# Mutations in a minibinder against MtrA

The starting design was a 74-residue minibinder that rested its first two helices against the DNA-binding response regulator MtrA from Micrococcaceae. All structures and binding outcomes here are model predictions, and none was tested in the laboratory.

Target sequence: MEQRVCLVVEDNADIRGLITVVLTRAGFDVRAVSTGAEGIAAAADPAVSLITLDLGLPDMDGHVVARAIRALSTAPLLFLSARSDSDDVLAGMASGAAAYLTKPFRPRELQELAEELCAVNVSQATHISS

Starting design: MREREEREREERERERNAMLADFIRRILARALSNGYSIEWVKDVFEYFLDLDLPESVKARIRRLFREFIRLYEQ

Predicted complex (target, then binder):
Amino acid sequence: MEQRVCLVVEDNADIRGLITVVLTRAGFDVRAVSTGAEGIAAAADPAVSLITLDLGLPDMDGHVVARAIRALSTAPLLFLSARSDSDDVLAGMASGAAAYLTKPFRPRELQELAEELCAVNVSQATHISS
Amino acid sequence: MREREEREREERERERNAMLADFIRRILARALSNGYSIEWVKDVFEYFLDLDLPESVKARIRRLFREFIRLYEQ
């Protein structure tokens, strides 16, 4: 069974819920956690094919989390961060992010990036869903 | 037995839809308190209305959005 699991690491319940709605619509089975430590532990699951990582975690530096996740998983990392200077974007890309979104992010932009990063076969509706 | 499974499925869907409306309310409130742009709020609103949701849920979302737009602009 081909499983497309997205691991969502986000401490804010409202933002976590928004990401979950968006990625569920994109076809992912979403596993959401609220701390960096939980994110690292969950990243070891080989079913995880995309990781969204909020850099503003309460327990850990998000870049430290990203490096630890990179040691456990080859899934693309999509960073979420509060709006900040280009220096923060460069640091995120240096930590191995495949993409970087500033908060507040647009839901459709997140959806499109997730689909692109995972090479999900996002087709025009060629199949009737029920 | 199968009727029990259908009722449980329907109840989970009802709970999910109620939770969706509540968290949309919280997200809009967060946008107001954090000074997010009105365009962002409109993008979120339009995104959720484009989902396959019951009309009763969409009606609630529209009311919440209208209320927040009034507060946000005035």

Binder helix 1 lay along the target helix bearing D14, G17 and L18, presenting F23 and I27 while R26 and R30 formed salt bridges with D14. Binder Y36 and W40 met P104 in a target loop, and W40 also hydrogen-bonded to the backbone of target F105. Further along binder helix 2, V44, Y47 and F48 covered a largely nonpolar patch that included target L18, V22 and P107. Binder D43 paired with target R106, and binder D50 with target R25 and R108.

Each variant was built on the running best and compared with it. All mutations refer to the binder.

## 1. R26Y, F48Y and D50T

Together, R26Y, F48Y and D50T were computed to be unfavorable and were not kept. The model could not place the variant reliably. The mutations removed the charges that had paired with target D14, R25 and R108, and added a hydroxyl to the ring beside target L18. Any of these could have contributed.

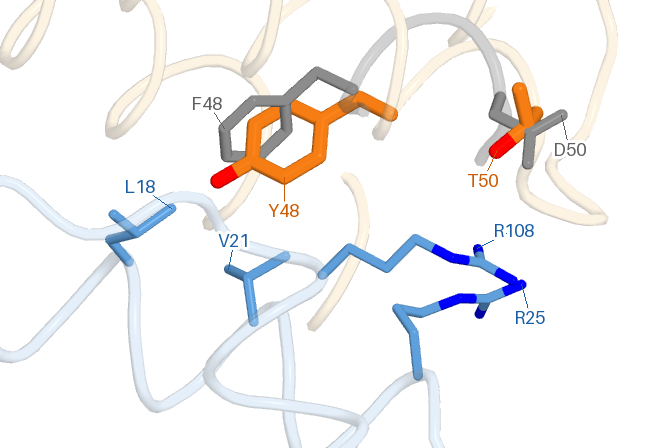
F48Y and D50T near target L18, V21, R25 and R108, with old side chains in gray, new ones in orange and target residues in blue. Throughout, dashed lines are the polar contacts of just the one model drawn; the text follows the consensus of the predictions, so the two can differ.

## 2. F48R

F48R made the design less likely to bind, by the model, and was dropped. The phenylalanine in helix 2 had rested against target L18, whereas the variant had no dependable binding position. A positive charge was probably a poor match for this nonpolar surface.

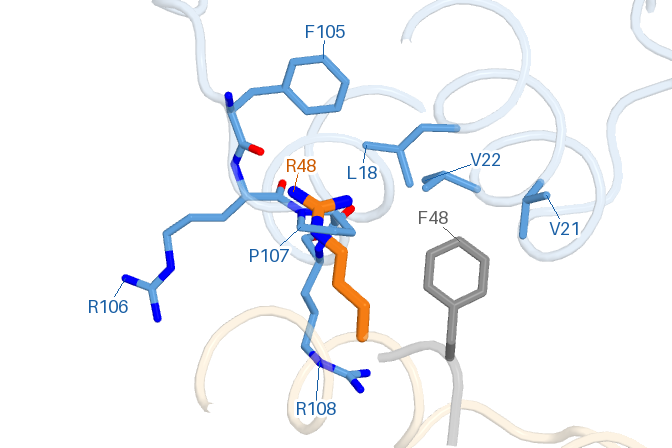
F48R, overlaid on the earlier design's pose, with target L18, V21, V22 and F105 through R108.

## 3. F23L

F23L was computed to be strongly favorable and became the running best. In helix 1, the phenylalanine had contacted target G17 and L18, while the leucine contacted D14 and G17. Glycine has no side chain and lets a neighboring helix approach closely, so the smaller leucine may have seated better than a rigid ring.

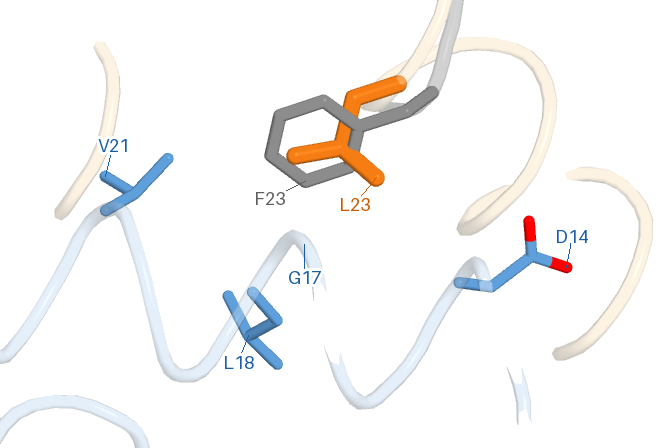
F23L beside target D14, G17, L18 and V21.

## 4. R26H, I27W, D43Q and Y47R

The variant carrying R26H, I27W, D43Q and Y47R was far less likely to bind, by the model, and was discarded. Its placement was uncertain. It gave up the charged partners of target D14 and R106, put a bulky ring where isoleucine had met target L18, and introduced arginine near target R25 and R108. Crowding and charge repulsion were both plausible causes.

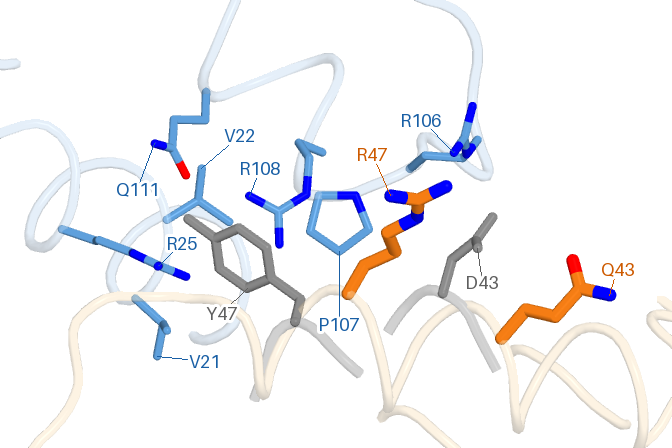
Y47R and D43Q, overlaid on the earlier design's pose, with target V21, V22, R25, R106, P107, R108 and Q111.

## 5. D43S

D43S was computed to be about neutral, so the running best stood. Serine in helix 2 still touched target R106 but could not reproduce the aspartate's salt bridge. That ion pair evidently added little, perhaps because water competed for both charges.

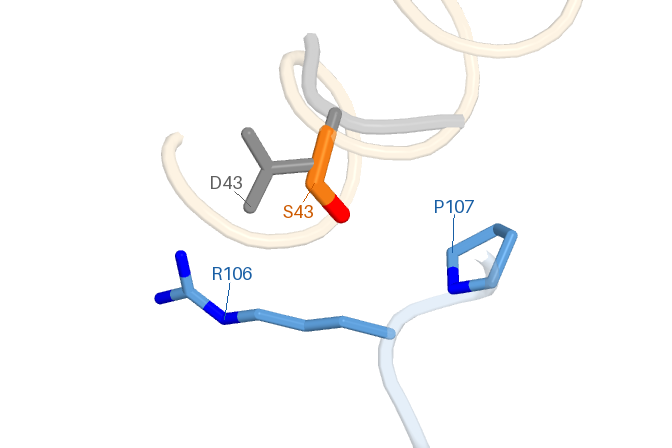
D43S beside target R106 and P107.

## 6. L23K, W40L and F48Y

Combining L23K, W40L and F48Y proved highly unfavorable in the calculation, and none was retained. No reliable complex emerged. Lysine brought a charge to the close contact with target G17, and tyrosine added polarity near target L18 and V21. Leucine lacked the indole NH with which tryptophan can bond to the target F105 backbone. These effects could not be separated.

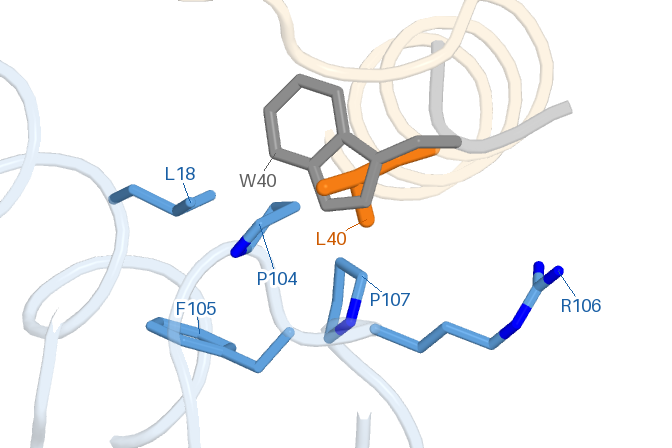
W40L with target L18, P104, F105, R106 and P107.

## 7. L20Q, D43K and D50S

With L20Q, D43K and D50S, the model judged binding much less likely, and the variant was set aside. It could not be positioned with confidence. Binder L20 had only grazed target V21, but D50 had paired with target R25 and R108. Losing that acid while placing lysine near target R106 probably suited this positively charged surface poorly.

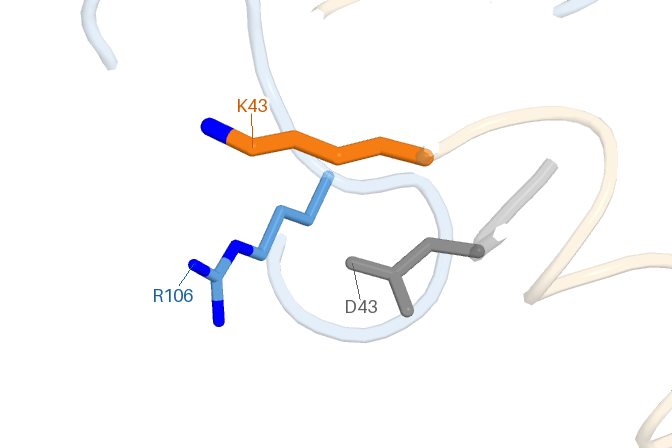
D43K beside target R106.

## 8. E10R, I27L and Y47F

E10R, I27L and Y47F were jointly computed to be favorable, and all entered the running best. Binder position 10 had no lasting target contact before or after. Leucine at 27 kept the contact with target L18 and also reached D14. Phenylalanine at 47 lost the hydrogen bond to target Q111, retained V22, R25, P107 and R108, and added V21. The hydroxyl thus appeared dispensable, although the gain could not be assigned to one mutation.

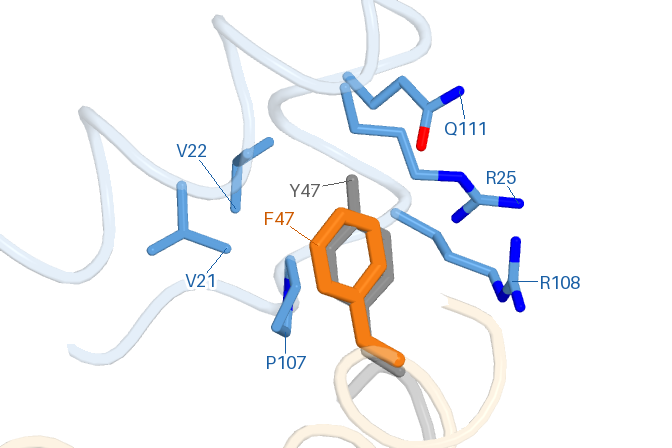
Y47F among target V21, V22, R25, P107, R108 and Q111.

## 9. N34K

N34K left the modelled likelihood of binding about the same and was not adopted. Neither residue at this helix 1 position held a steady contact with the target. Nearby, binder R30 lost its hydrogen bond to target N12 and its salt bridge with D14, suggesting that these links were not essential.

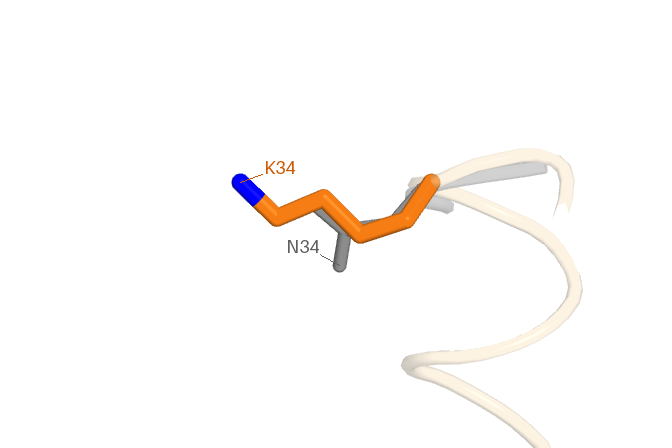
N34K, with no target residue close enough to be drawn.

## 10. L23M, R30K, Y36E and W40F

The set L23M, R30K, Y36E and W40F was computed to be very unfavorable and was rejected. Methionine kept target D14 and G17 and added L18, while lysine lost the arginine's links to target N12 and D14. Glutamate still touched target P104, though with a charged side chain in place of a ring. Phenylalanine lay against target P104, F105 and R106 but lost the backbone hydrogen bond. A poorer match to this loop was one possible explanation.

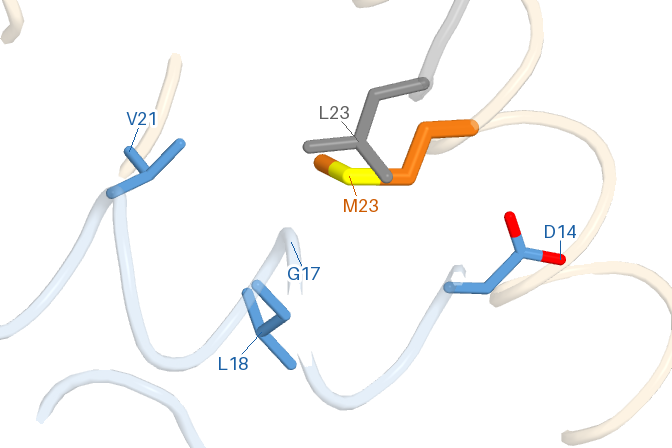
L23M beside target D14, G17, L18 and V21.

## 11. I24F

By the model, I24F made binding more likely, and it was carried forward. Neither side chain at this helix 1 position steadily touched the target, and binder F48 lost its contacts with target L18 and V21. The contacts did not explain the gain, which might have come from altered packing within the binder.

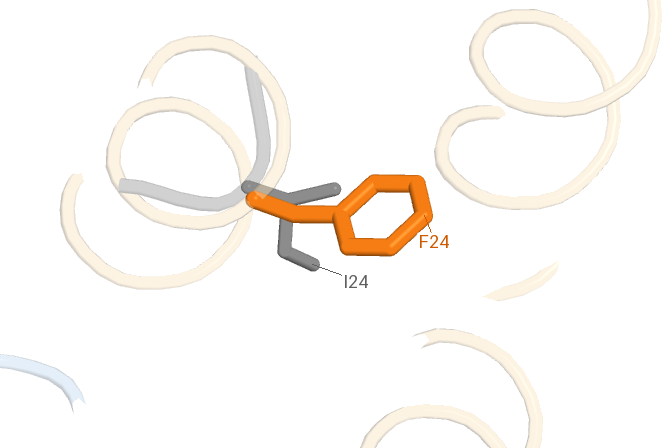
I24F, with no target residue near enough to appear.

## 12. L20M, L27I, Y36P and V44I

Introducing L20M, L27I, Y36P and V44I was unfavorable by computation, leaving the running best in place. Methionine still met target V21, and proline still met target P104. Isoleucine at 44 added target L18 to the existing P107 contact, whereas isoleucine at 27 kept L18 but lost D14. That reversal fitted a preference for leucine at 27, though proline could also have distorted the binder's loop.

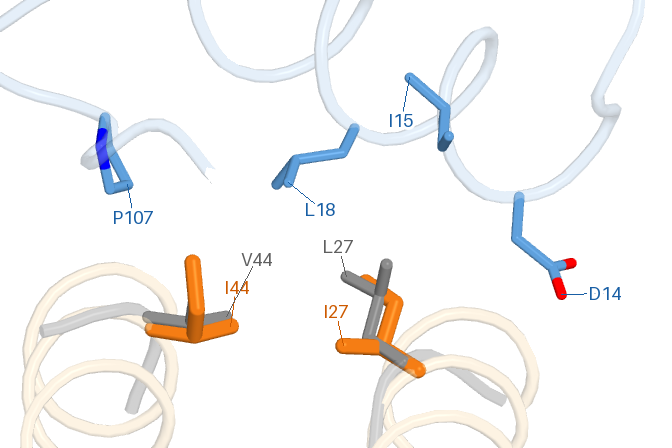
L27I and V44I with target D14, I15, L18 and P107.

## 13. L23N, R26K, L27V and W40M

L23N, R26K, L27V and W40M yielded a variant that the model found far less likely to bind, and it was not kept. Its position on the target was unresolved. Polar asparagine and shorter valine replaced the leucines facing target D14, G17 and L18, probably weakening that packing. Lysine preserved the charge near target D14, but methionine could not supply the side-chain hydrogen bond to the target F105 backbone.

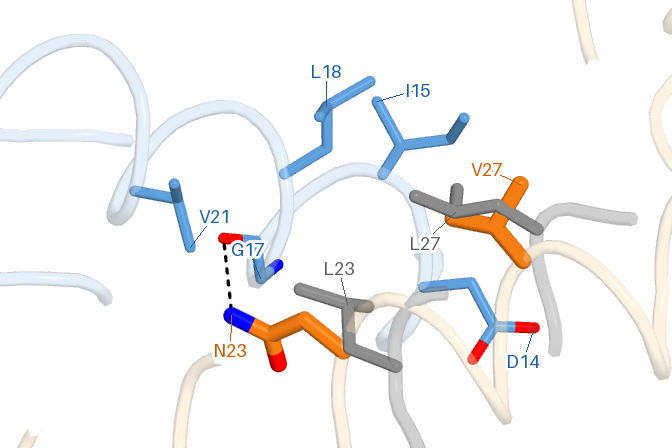
L23N and L27V with target D14, I15, G17, L18 and V21.

## 14. E15I, R30L, D43S and F68T

The combination of E15I, R30L, D43S and F68T was computed to be favorable and became the running best. Binder positions 15 and 68 had no persistent target contacts in either form. Leucine at 30 gave up the polar links to target N12 and D14 but stayed against target I15, a suitable nonpolar partner. Serine at 43 again touched target R106 without a salt bridge. D43S had been neutral alone, so the gain probably involved the other mutations.

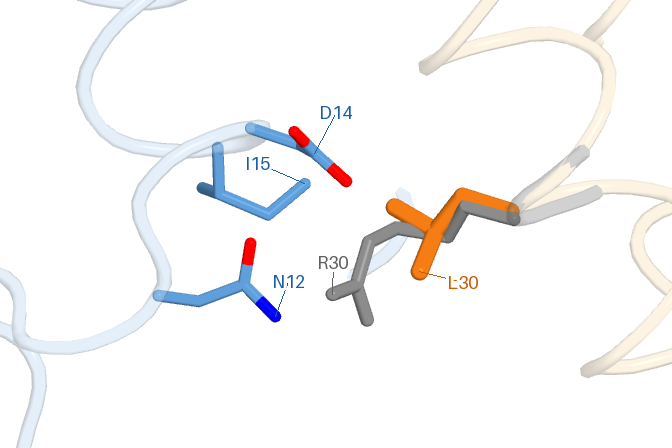
R30L beside target N12, D14 and I15.

## 15. M1P

M1P made no appreciable difference to the modelled chance of binding and was left out. Neither methionine nor proline at the binder's N-terminus engaged the target steadily.

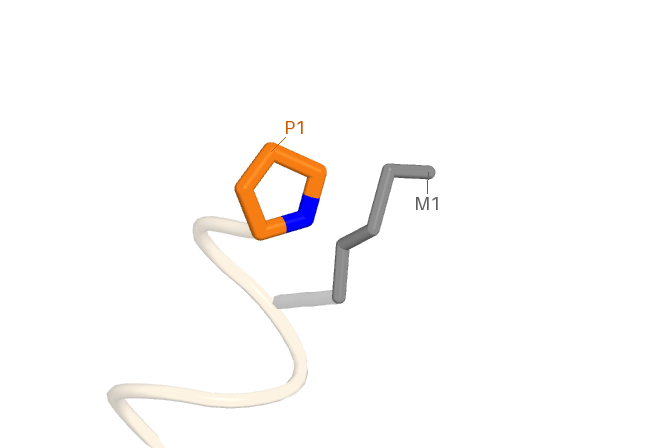
M1P, with no target residue within drawing range.

## 16. L30M, E46D and L64I

The computed effect of L30M, E46D and L64I was roughly neutral, and the running best was retained. Methionine took over the leucine's contact with target I15, suggesting that either nonpolar side chain could serve. Shortening the acid at 46 removed a marginal contact with target R108. Position 64, in binder helix 3, made no lasting target contact with either residue.

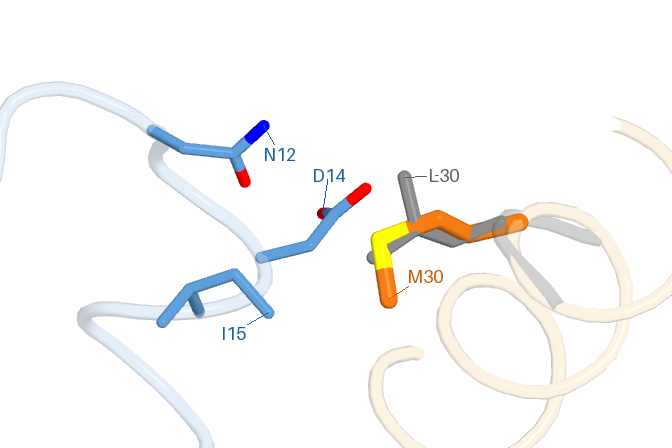
L30M beside target N12, D14 and I15.

## 17. S43M

After S43M, the design was about as likely to bind as before, by the model, so serine was kept. Methionine also touched target R106, and binder W40 gained a contact with target L18. The extra nonpolar surface brought no evident benefit, consistent with a tolerant position.

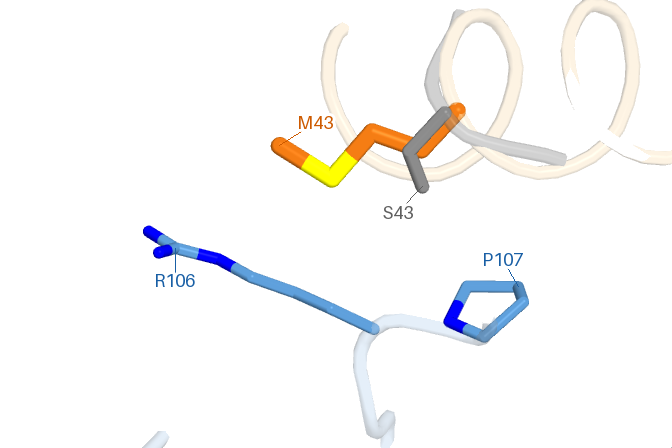
S43M beside target R106 and P107.

## The final design and what the target favors

The best design overall came from variant 14 and carried E10R, E15I, F23L, I24F, I27L, R30L, D43S, Y47F and F68T. It was far more likely to bind than the starting design, by the model, and its interface was predicted with confidence.

Final design: MREREERERRERERIRNAMLADLFRRLLALALSNGYSIEWVKSVFEFFLDLDLPESVKARIRRLFRETIRLYEQ

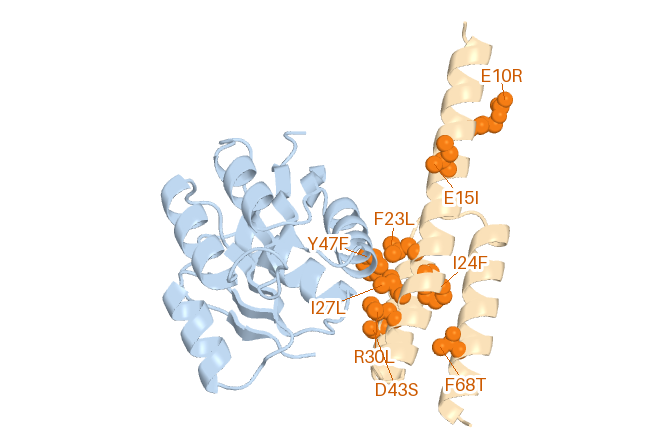
The final complex, with the target in pale blue, the binder in pale orange and side chains that differ from the start as orange spheres.

Along binder helix 1, the predictions favored medium-sized nonpolar side chains. The clearest case was leucine at 23, against target D14 and G17. Leucine at 27 beside target L18, and leucine or methionine at 30 beside target I15, had support only from combined mutations. Phenylalanine at 24 was also favored, despite lacking a steady target contact.

Elsewhere, the best design placed binder L20 and L51 against target V21, Y36 against P104 and V44 against P107. Binder F47 covered target V22, P107 and the flanking arginines without needing a hydroxyl. Its polar anchors were binder R26 with target D14, W40 with the target F105 backbone, and D50 with target R25 and R108. Every variant that replaced one of these anchors was computed to be unfavorable, although each also carried other mutations. By contrast, the salt bridges from binder positions 30 and 43 were expendable, and 43 accepted aspartate, serine or methionine.

The predictions argued against arginine at binder position 48 and, less directly, against polar residues at 23 or positive charges at 43 and 47, near the target's arginines. Overall, they favored well-fitted nonpolar packing bordered by complementary polar groups.